Nanobody variants against a Streptomyces GGDEF domain-containing protein

The target is a GGDEF domain-containing protein from Streptomyces: MSLIQPLVAAAPLAVGWTAHGLLFRRRLSAARSCPLTQLLTRDGWEKAALRRILRGGAAVAVIDLDDFKAVNDTFGHAAGDAVLKATGHGLHLWAGASNGTAGRLGGDEFALVMTADNFESGIEQLHELLTAPIDWQGLQLQVGASIGAVPADGLTLSQALAHADKAMYWEKATSGRSGRRGHRQHQAAVEGRPEVTQ

The starting nanobody, numbered sequentially along its chain: QLQLVESGGGLVQAGGSLRLSCTASGSAQRMGWFRQGPGKEREFVASIRRVSGRTYYVDSVKGRFTISRDNAKNTLYLQMNSLKSEDTAVYYCAALAFYRGVLGDHWGKGTRVTVSS

Co-folded model of the target and the binder:
Amino acid sequence: MSLIQPLVAAAPLAVGWTAHGLLFRRRLSAARSCPLTQLLTRDGWEKAALRRILRGGAAVAVIDLDDFKAVNDTFGHAAGDAVLKATGHGLHLWAGASNGTAGRLGGDEFALVMTADNFESGIEQLHELLTAPIDWQGLQLQVGASIGAVPADGLTLSQALAHADKAMYWEKATSGRSGRRGHRQHQAAVEGRPEVTQ
Amino acid sequence: QLQLVESGGGLVQAGGSLRLSCTASGSAQRMGWFRQGPGKEREFVASIRRVSGRTYYVDSVKGRFTISRDNAKNTLYLQMNSLKSEDTAVYYCAALAFYRGVLGDHWGKGTRVTVSS
Repeated sequence: MSLIQPLVAAAPLAVGWTAHGLLFRRRLSAARSCPLTQLLTRDGWEKAALRRILRGGAAVAVIDLDDFKAVNDTFGHAAGDAVLKATGHGLHLWAGASNGTAGRLGGDEFALVMTADNFESGIEQLHELLTAPIDWQGLQLQVGASIGAVPADGLTLSQALAHADKAMYWEKATSGRSGRRGHRQHQAAVEGRPEVTQ
Repeated sequence: QLQLVESGGGLVQAGGSLRLSCTASGSAQRMGWFRQGPGKEREFVASIRRVSGRTYYVDSVKGRFTISRDNAKNTLYLQMNSLKSEDTAVYYCAALAFYRGVLGDHWGKGTRVTVSS
């Protein structure tokens, strides 16, 4: 038996393993992106956010579109998809400008990680961007946005997300839209029972 | 704990005015006013953002109530003009703030506003 046969068989296997590894990494990257919004999916975003938090000086935000269901109900799902695409584009550009990353967590819920420096001013500007009317097929579509953001230093990602969610609920409750009851599960966190004094 | 102390409530005739104050023992991420009328759920009234100073109001008070604050004194104000009987409520100062590393709600004890017709 020739000593050349083992070497010849090993070369195609080494090429196969290398090509498989490259294709696997491309599949993982594609699985981390939402095709509609081009943002990272939940899993992709969480991995990027953890890396950003470990570098320090990060803030985490969660975002919910107000009245998004009403857009779907009134104008149909294609209009809703147009809103999500516009939201994704705006978040992508905004996150990049803040040395951060945006993701779509599912439905009309989004997340971002960004630099913590002056993040509150940036979030207010982002709110105006996200709530601007969208021209779509001769219609002007508009949604509200509720954004909760917190500094993440000294927190796990899970803790930062929980705090950001509480801040988002507080924003819903304090933006003049609380009487519409956008998310019932978030109301419980604000409904403390303070004592009355006269 | 963050302490919130309200003042300025009382009895006033319809069309009248009151100014509520809330002094906080420290900084908060967010501050605002809520109210609870007789037999009603507590509802949002007004808020102001700490950095930008942007204000928000429930529709029923827009144009009549003005929220403001003095950051140096950690004091939140609510100027209530053109008061109506439906404004009768206990008014609460509320804040979202960190306490021992946990972001949470903090509430004052409330101040009663009664608007007589």

Nothing here is measured: the structures and the effects on binding are all computed predictions.

Here's my read on p.Arg49Tyr with p.Leu96Trp in the starting binder, our first baseline: probably a large loss in predicted affinity. Binder Arg49 forms a salt bridge with target Glu171, while binder Leu96 rests against Lys166, Ala167 and Trp170 on a target helix. After the swaps, the nanobody has no reliable placement. I suspect that losing a matching charge and crowding the helix are both costly.

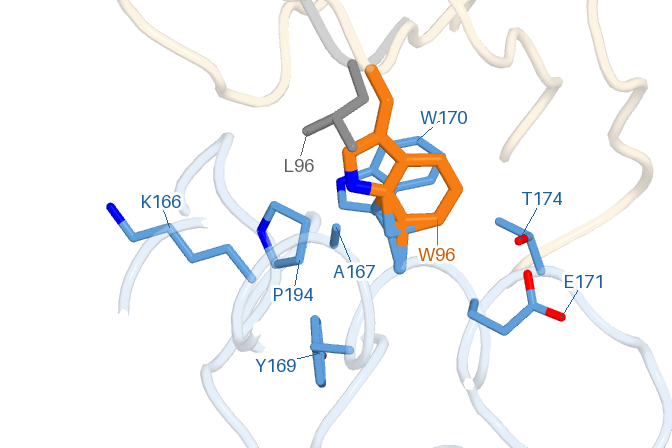
The p.Leu96Trp swap, old side chain gray and new orange, with target residues including Lys166, Ala167 and Trp170 in blue. Here and below, any dashes link polar atoms that lie close in one sampled model; the description keeps to bonds found in a majority of the models.

For the binder in complex with the target, p.Ala94Val with p.Leu96Phe is predicted to reduce affinity. Binder Ala94 only grazes target Trp170, which binder Leu96 packs against. Both replacements are larger and still hydrophobic, yet the complex becomes uncertain, so space beside this tryptophan may be limited.

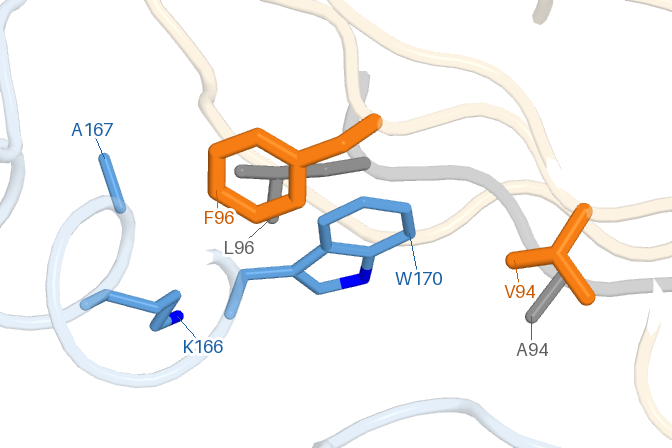
The p.Ala94Val and p.Leu96Phe swaps with target Lys166, Ala167 and Trp170.

If p.Met31Trp and p.Ser47Gln are applied, binding is expected to drop sharply. Binder Met31 brushes target Trp170, and binder Ser47 sits against target Thr174, hydrogen bonding to its backbone. No dependable pose emerges for the variant. Glutamine can hydrogen bond too, but may be too long for a gap that suits serine, and tryptophan adds further bulk.

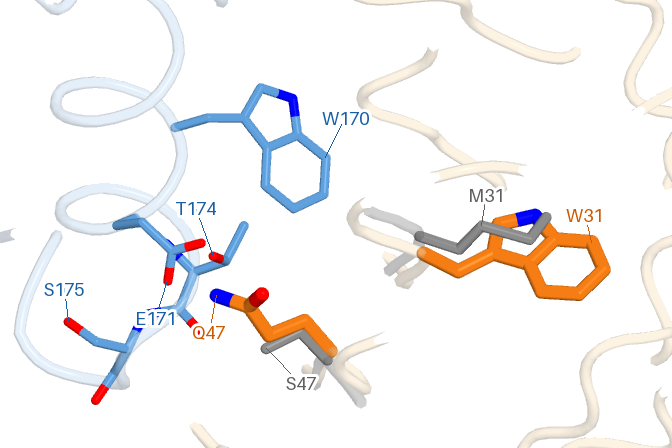
The p.Met31Trp and p.Ser47Gln swaps overlaid on the baseline pose, with target Trp170, Glu171, Thr174 and Ser175.

It seems that p.Ser47Tyr with p.Val51Ser is strongly unfavorable to modelled binding. This design replaces the serine bonded to target Thr174 with a large ring and removes the valine lying against target Glu120. Its new contacts cannot be trusted. Crowding at binder position 47 would fit both swaps tried there, though neither comes alone.

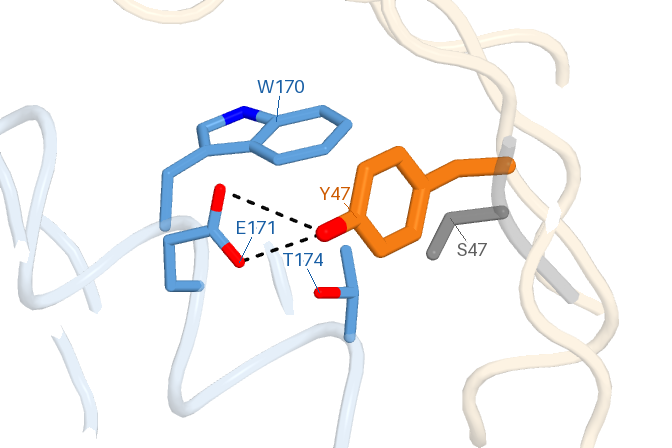
The p.Ser47Tyr swap with target Trp170, Glu171 and Thr174.

With p.Gln29Met and p.Arg49Lys on the binder, predicted affinity increases, and this design becomes the baseline. Binder Gln29 has no consistent partner, whereas Met29 packs against Val150 on a target strand. Binder Lys49 keeps the salt bridge to target Glu171. The added hydrophobic contact is a plausible explanation, but the lysine could contribute too.

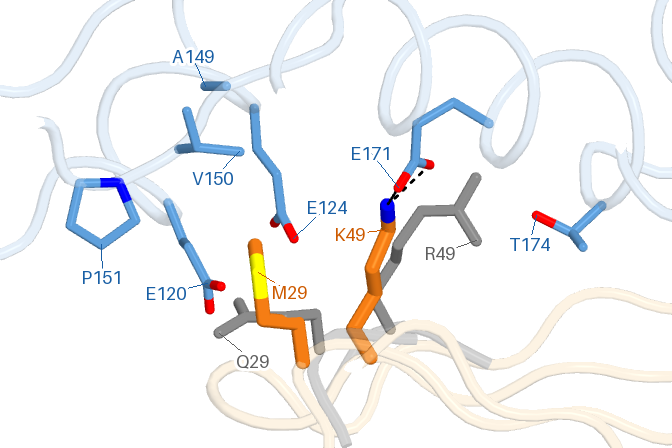
The p.Gln29Met and p.Arg49Lys swaps with target residues including Glu120, Glu124, Val150 and Glu171.

My read on p.Met29Leu with p.Gly104Pro: probably a steep fall in computed affinity. In the baseline, binder Met29 meets target Val150 and binder Gly104 skims target Lys166; the variant finds no convincing position. Branched leucine may fit less well than flexible methionine, or proline may forbid a loop shape that glycine allows.

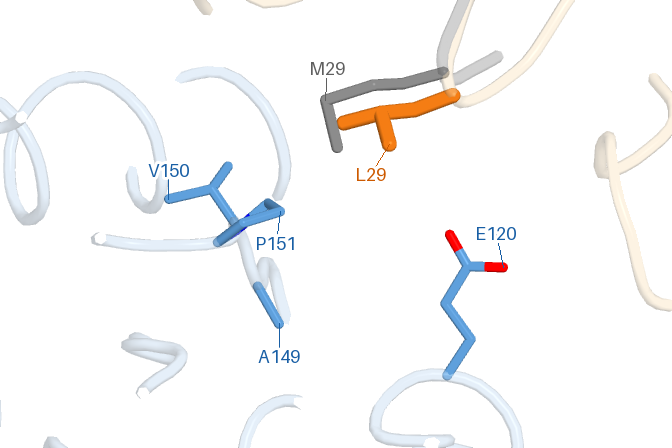
The p.Met29Leu swap overlaid on the baseline pose, with target Glu120, Ala149, Val150 and Pro151.

In the modelled complex, p.Tyr56Asn with p.Phe98Tyr enhances affinity, and both swaps carry forward. Binder Tyr56 leans on target Ser175, while Asn56 instead hydrogen bonds to the backbone of target Thr174, a bond that binder Ser47 gives up. Either ring at binder position 98 packs against target His163, and binder Lys49 gains a salt bridge to target Glu124. A short amide may suit the backbone at this helix end, although its contribution isn't isolated.

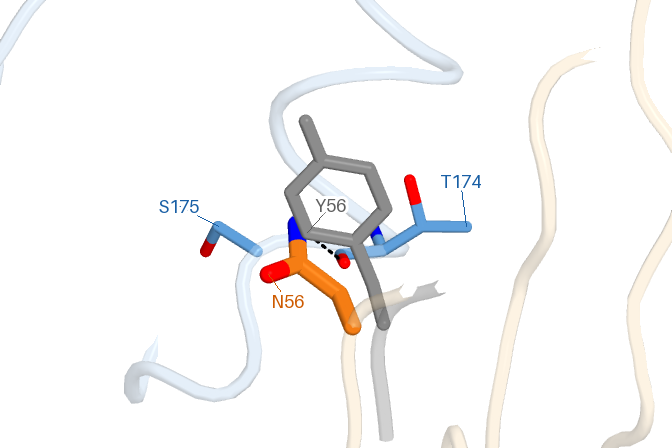
The p.Tyr56Asn swap with target Thr174 and Ser175.

Apply p.Met31Tyr and p.Leu96Ile, and predicted binding goes far down. Binder Met31 lies at the edge of target Trp170, and binder Leu96 covers target Ala167 and Trp170. The variant's placement is too uncertain to read. Isoleucine is leucine's size but branches closer to the backbone, so shape may matter here, or the ring at 31 may disturb the nanobody's own packing.

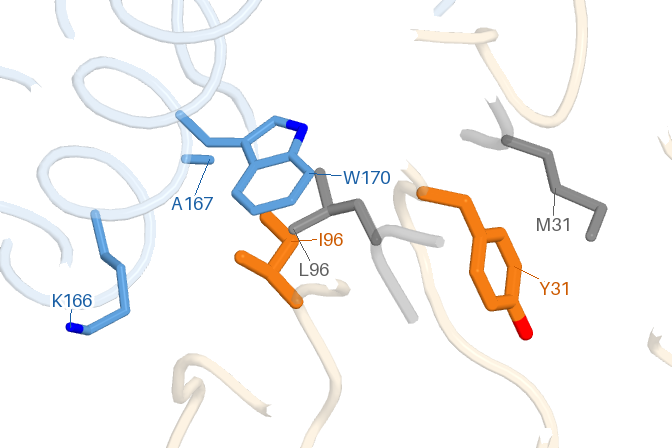
The p.Met31Tyr and p.Leu96Ile swaps with target Lys166, Ala167 and Trp170.

Placed in the baseline, p.Ala94Leu with p.Tyr98Phe seems highly unfavorable to predicted binding. Binder Ala94 by now packs against target Trp170, and binder Tyr98 against target His163; the swaps leave no credible complex. Earlier baselines accommodate Phe98, so I lean toward crowding by leucine, which would also fit the valine result at 94.

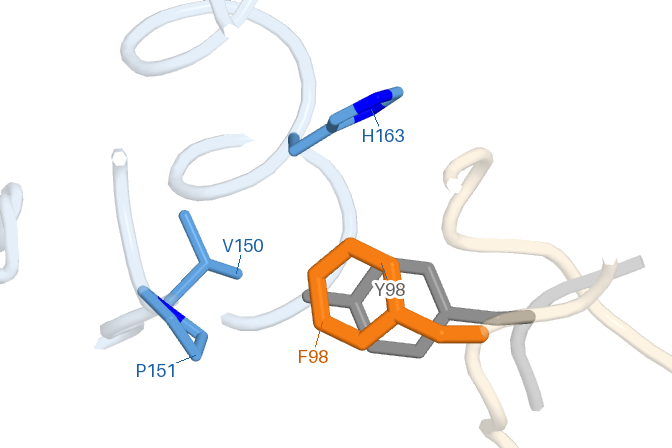
The p.Tyr98Phe swap with target Val150, Pro151 and His163.

With p.Lys49Arg and p.Ser52Arg, computed affinity roughly matches the baseline, which stays. The pose moves, and binder Arg49 bridges to target Glu120 and Glu171 as well as Glu124, the lysine's partner. Binder Arg52 loses serine's hydrogen bond to target Glu124, merely brushing it and nearby Ser121. These effects may cancel; extra salt bridges don't guarantee a better design.

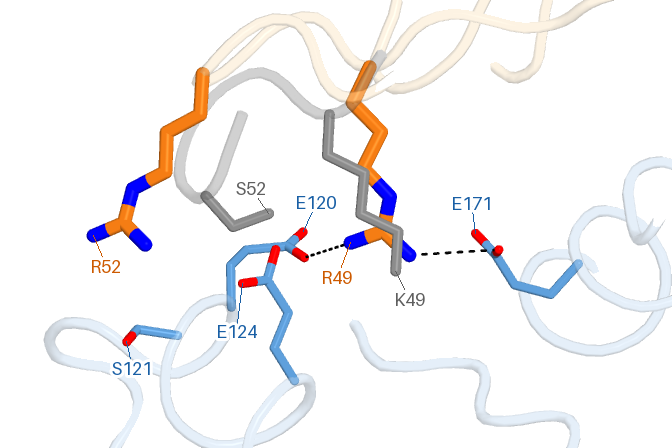
The p.Lys49Arg and p.Ser52Arg swaps with target Glu120, Ser121, Glu124 and Glu171.

Here's my read on p.Ala95Met with p.Gly101Tyr: probably a loss in predicted affinity. Before and after, binder position 95 hardly reaches target Trp170, and 101 hardly reaches target His163. The nanobody shifts, and its Lys49 loses the salt bridge to target Glu124. The added bulk appears to disturb the fit without adding packing.

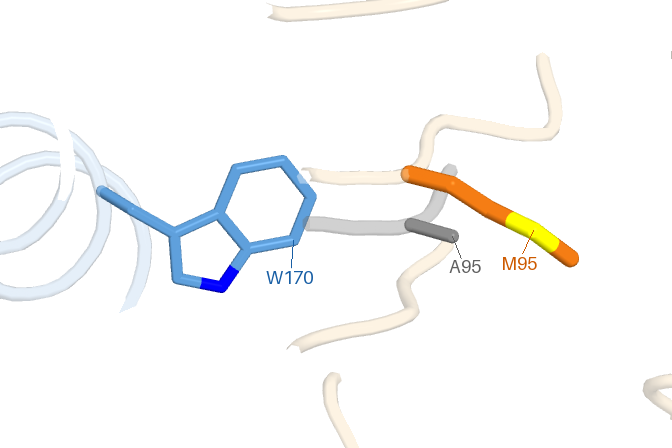
The p.Ala95Met swap with target Trp170.

For the bound nanobody, p.Asn56His with p.Ala95Tyr is computed to be affinity-reducing. Binder His56 only grazes target Thr174, losing asparagine's backbone hydrogen bond, perhaps because the ring cannot match its geometry. Binder Tyr95 engages target Trp170 no better than alanine does.

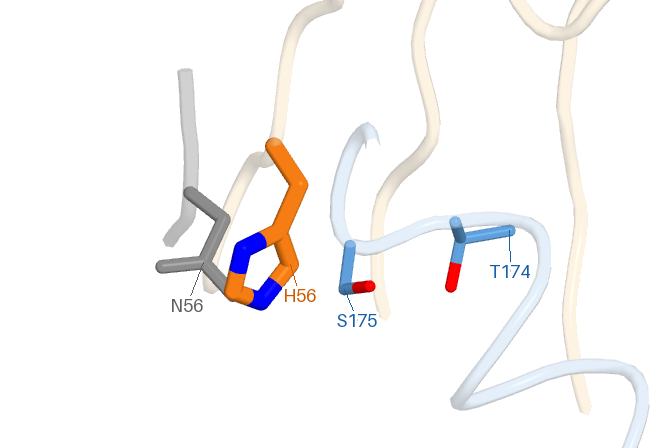
The p.Asn56His swap with target Thr174 and Ser175.

If p.Ala95Leu and p.Gly104Leu go in, binding is predicted to go down. Like the small residues they replace, the leucines make only glancing contact with target Trp170 and Lys166, respectively. The pose changes, and binder Lys49 again parts from target Glu124. Enlarging these peripheral positions may cost an interaction elsewhere.

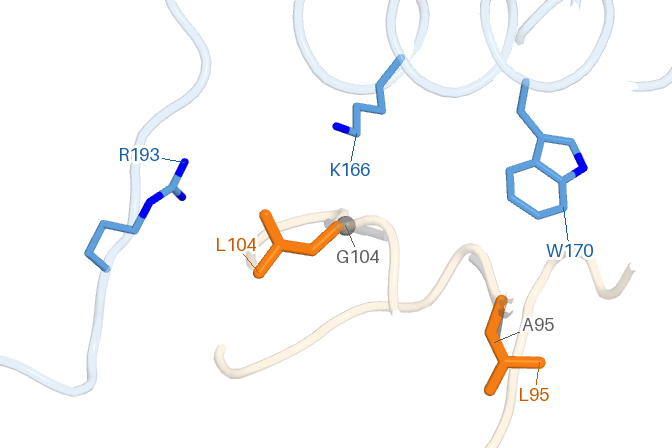
The p.Ala95Leu and p.Gly104Leu swaps with target Lys166, Trp170 and Arg193.

It seems that p.Tyr98Thr with p.Gly101Asp is very unfavorable to computed binding. Target His163 loses its packing with binder Tyr98 and its light contact with binder Gly101, and neither replacement finds a steady partner. As the nanobody moves, its Leu103, Leu96 and Arg30 lose their contacts with target His163, Ala167 and Glu120, respectively. New contacts, including a salt bridge from binder Arg54 to target Glu171, apparently don't compensate. The ring at 98 may help seat this loop.

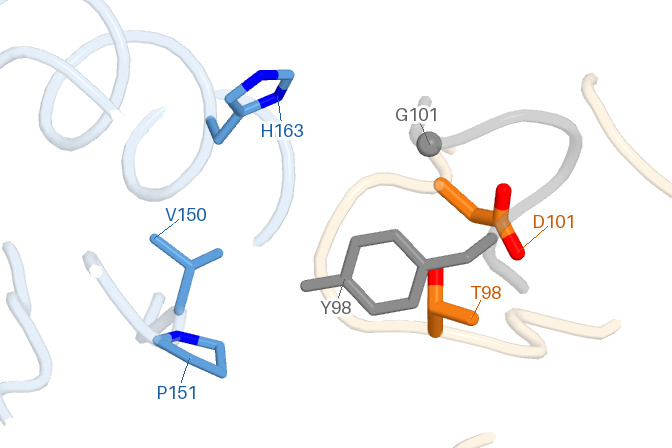
The p.Tyr98Thr and p.Gly101Asp swaps with target Val150, Pro151 and His163.

With p.Arg30Ala and p.Ser52Gly on the binder, predicted affinity rises, giving a new baseline. Binder Ala30 still packs against target Trp170 but surrenders arginine's salt bridges to target Glu120 and Glu171, and binder Gly52 loses the hydrogen bond to target Glu124. In the adjusted pose, binder Met29 reaches target Phe119, binder Ser47 regains the backbone of target Thr174, and binder Arg50 pairs with target Glu120. My inference is that smaller side chains let the whole surface settle better.

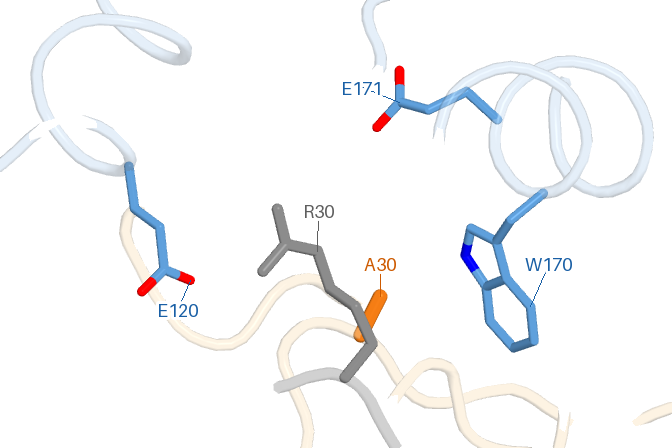
The p.Arg30Ala swap with target Glu120, Trp170 and Glu171.

My read on p.Ala30Thr with p.Asn56Tyr: probably a large loss in modelled affinity. Binder Thr30 stays against target Trp170. Binder Tyr56 packs against target Glu171 and Ser175 but lacks asparagine's bond to the backbone of target Thr174, and binder Ser47 switches from that backbone to the side chain. Binder Leu96 and Asp105 gain contacts with target Lys166 and Trp170, respectively. The backbone bonds may matter more, though the contacts don't fully explain so large a drop.

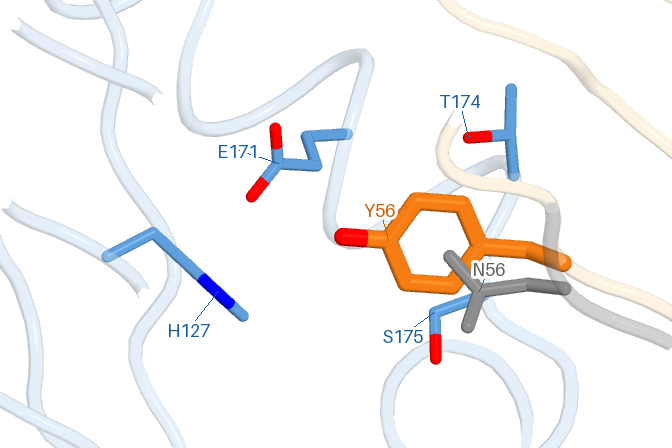
The p.Asn56Tyr swap with target His127, Glu171, Thr174 and Ser175.

In complex with the target, p.Asp105Gly with p.His106Tyr is predicted to reduce affinity. Binder Asp105 lightly touches target Trp170 and Val190, which glycine does not, and neither residue at 106 has a steady partner. Binder Tyr98 and Leu103 actually gain packing with target Val150 and Lys166, respectively, so the contacts leave this loss unexplained.

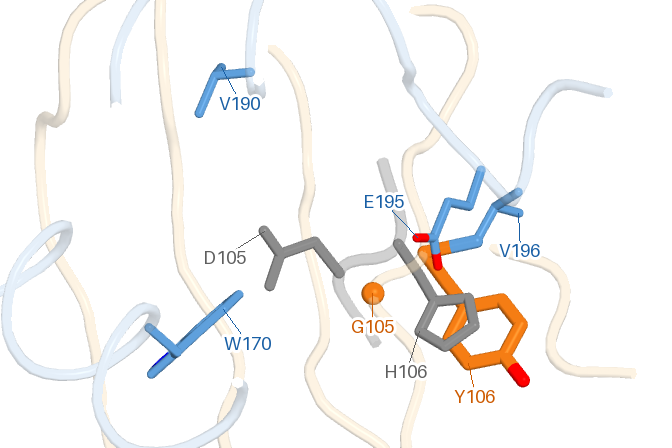
The p.Asp105Gly and p.His106Tyr swaps with target Trp170, Val190, Glu195 and Val196.

The best design overall carries p.Gln29Met, p.Arg30Ala, p.Arg49Lys, p.Ser52Gly, p.Tyr56Asn and p.Phe98Tyr. It ranks far above the start in predicted binding, with a confidently modelled interface.

Its sequence: QLQLVESGGGLVQAGGSLRLSCTASGSAMAMGWFRQGPGKEREFVASIKRVGGRTNYVDSVKGRFTISRDNAKNTLYLQMNSLKSEDTAVYYCAALAYYRGVLGDHWGKGTRVTVSS

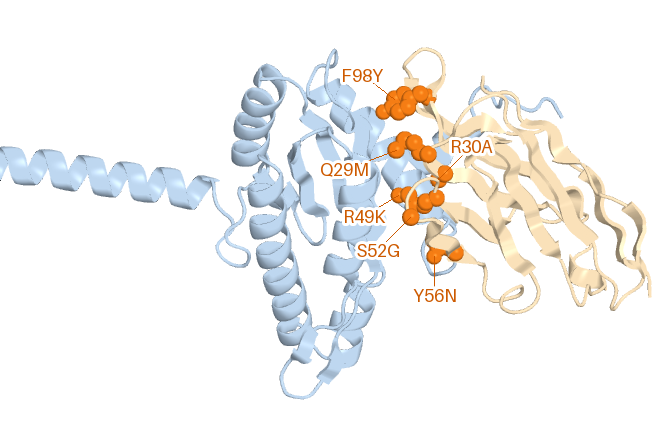
The whole final complex, target pale blue and binder pale orange, with side chains that differ from the start as orange spheres.

So what does this target want? Every swap comes paired, so the preferences at single positions are inferences. The predictions favor compact hydrophobic side chains around target Trp170: alanine at binder positions 30 and 94, and leucine at 96, which also covers target Ala167. They favor flexible methionine at binder 29, against target Phe119 and Glu120, and short polar groups, binder Ser47 and Asn56, on the backbone of target Thr174, with binder Phe34 and Phe44 packed alongside.

The target's acidic Glu120, Glu124 and Glu171 are met by positive charges from binder Lys49, Arg50 and Arg54, while binder Leu103 and Trp107 cover target His163 and Val190. An aromatic at binder 98 looks worth keeping, although it is not among the final pose's main contacts. The predictions disfavor designs that add bulk at binder 31, 47, 94, 95 or 96, put a ring at 56, or replace glycine at 101 or 104, and they show no clear reward for simply adding arginines near the acidic patch.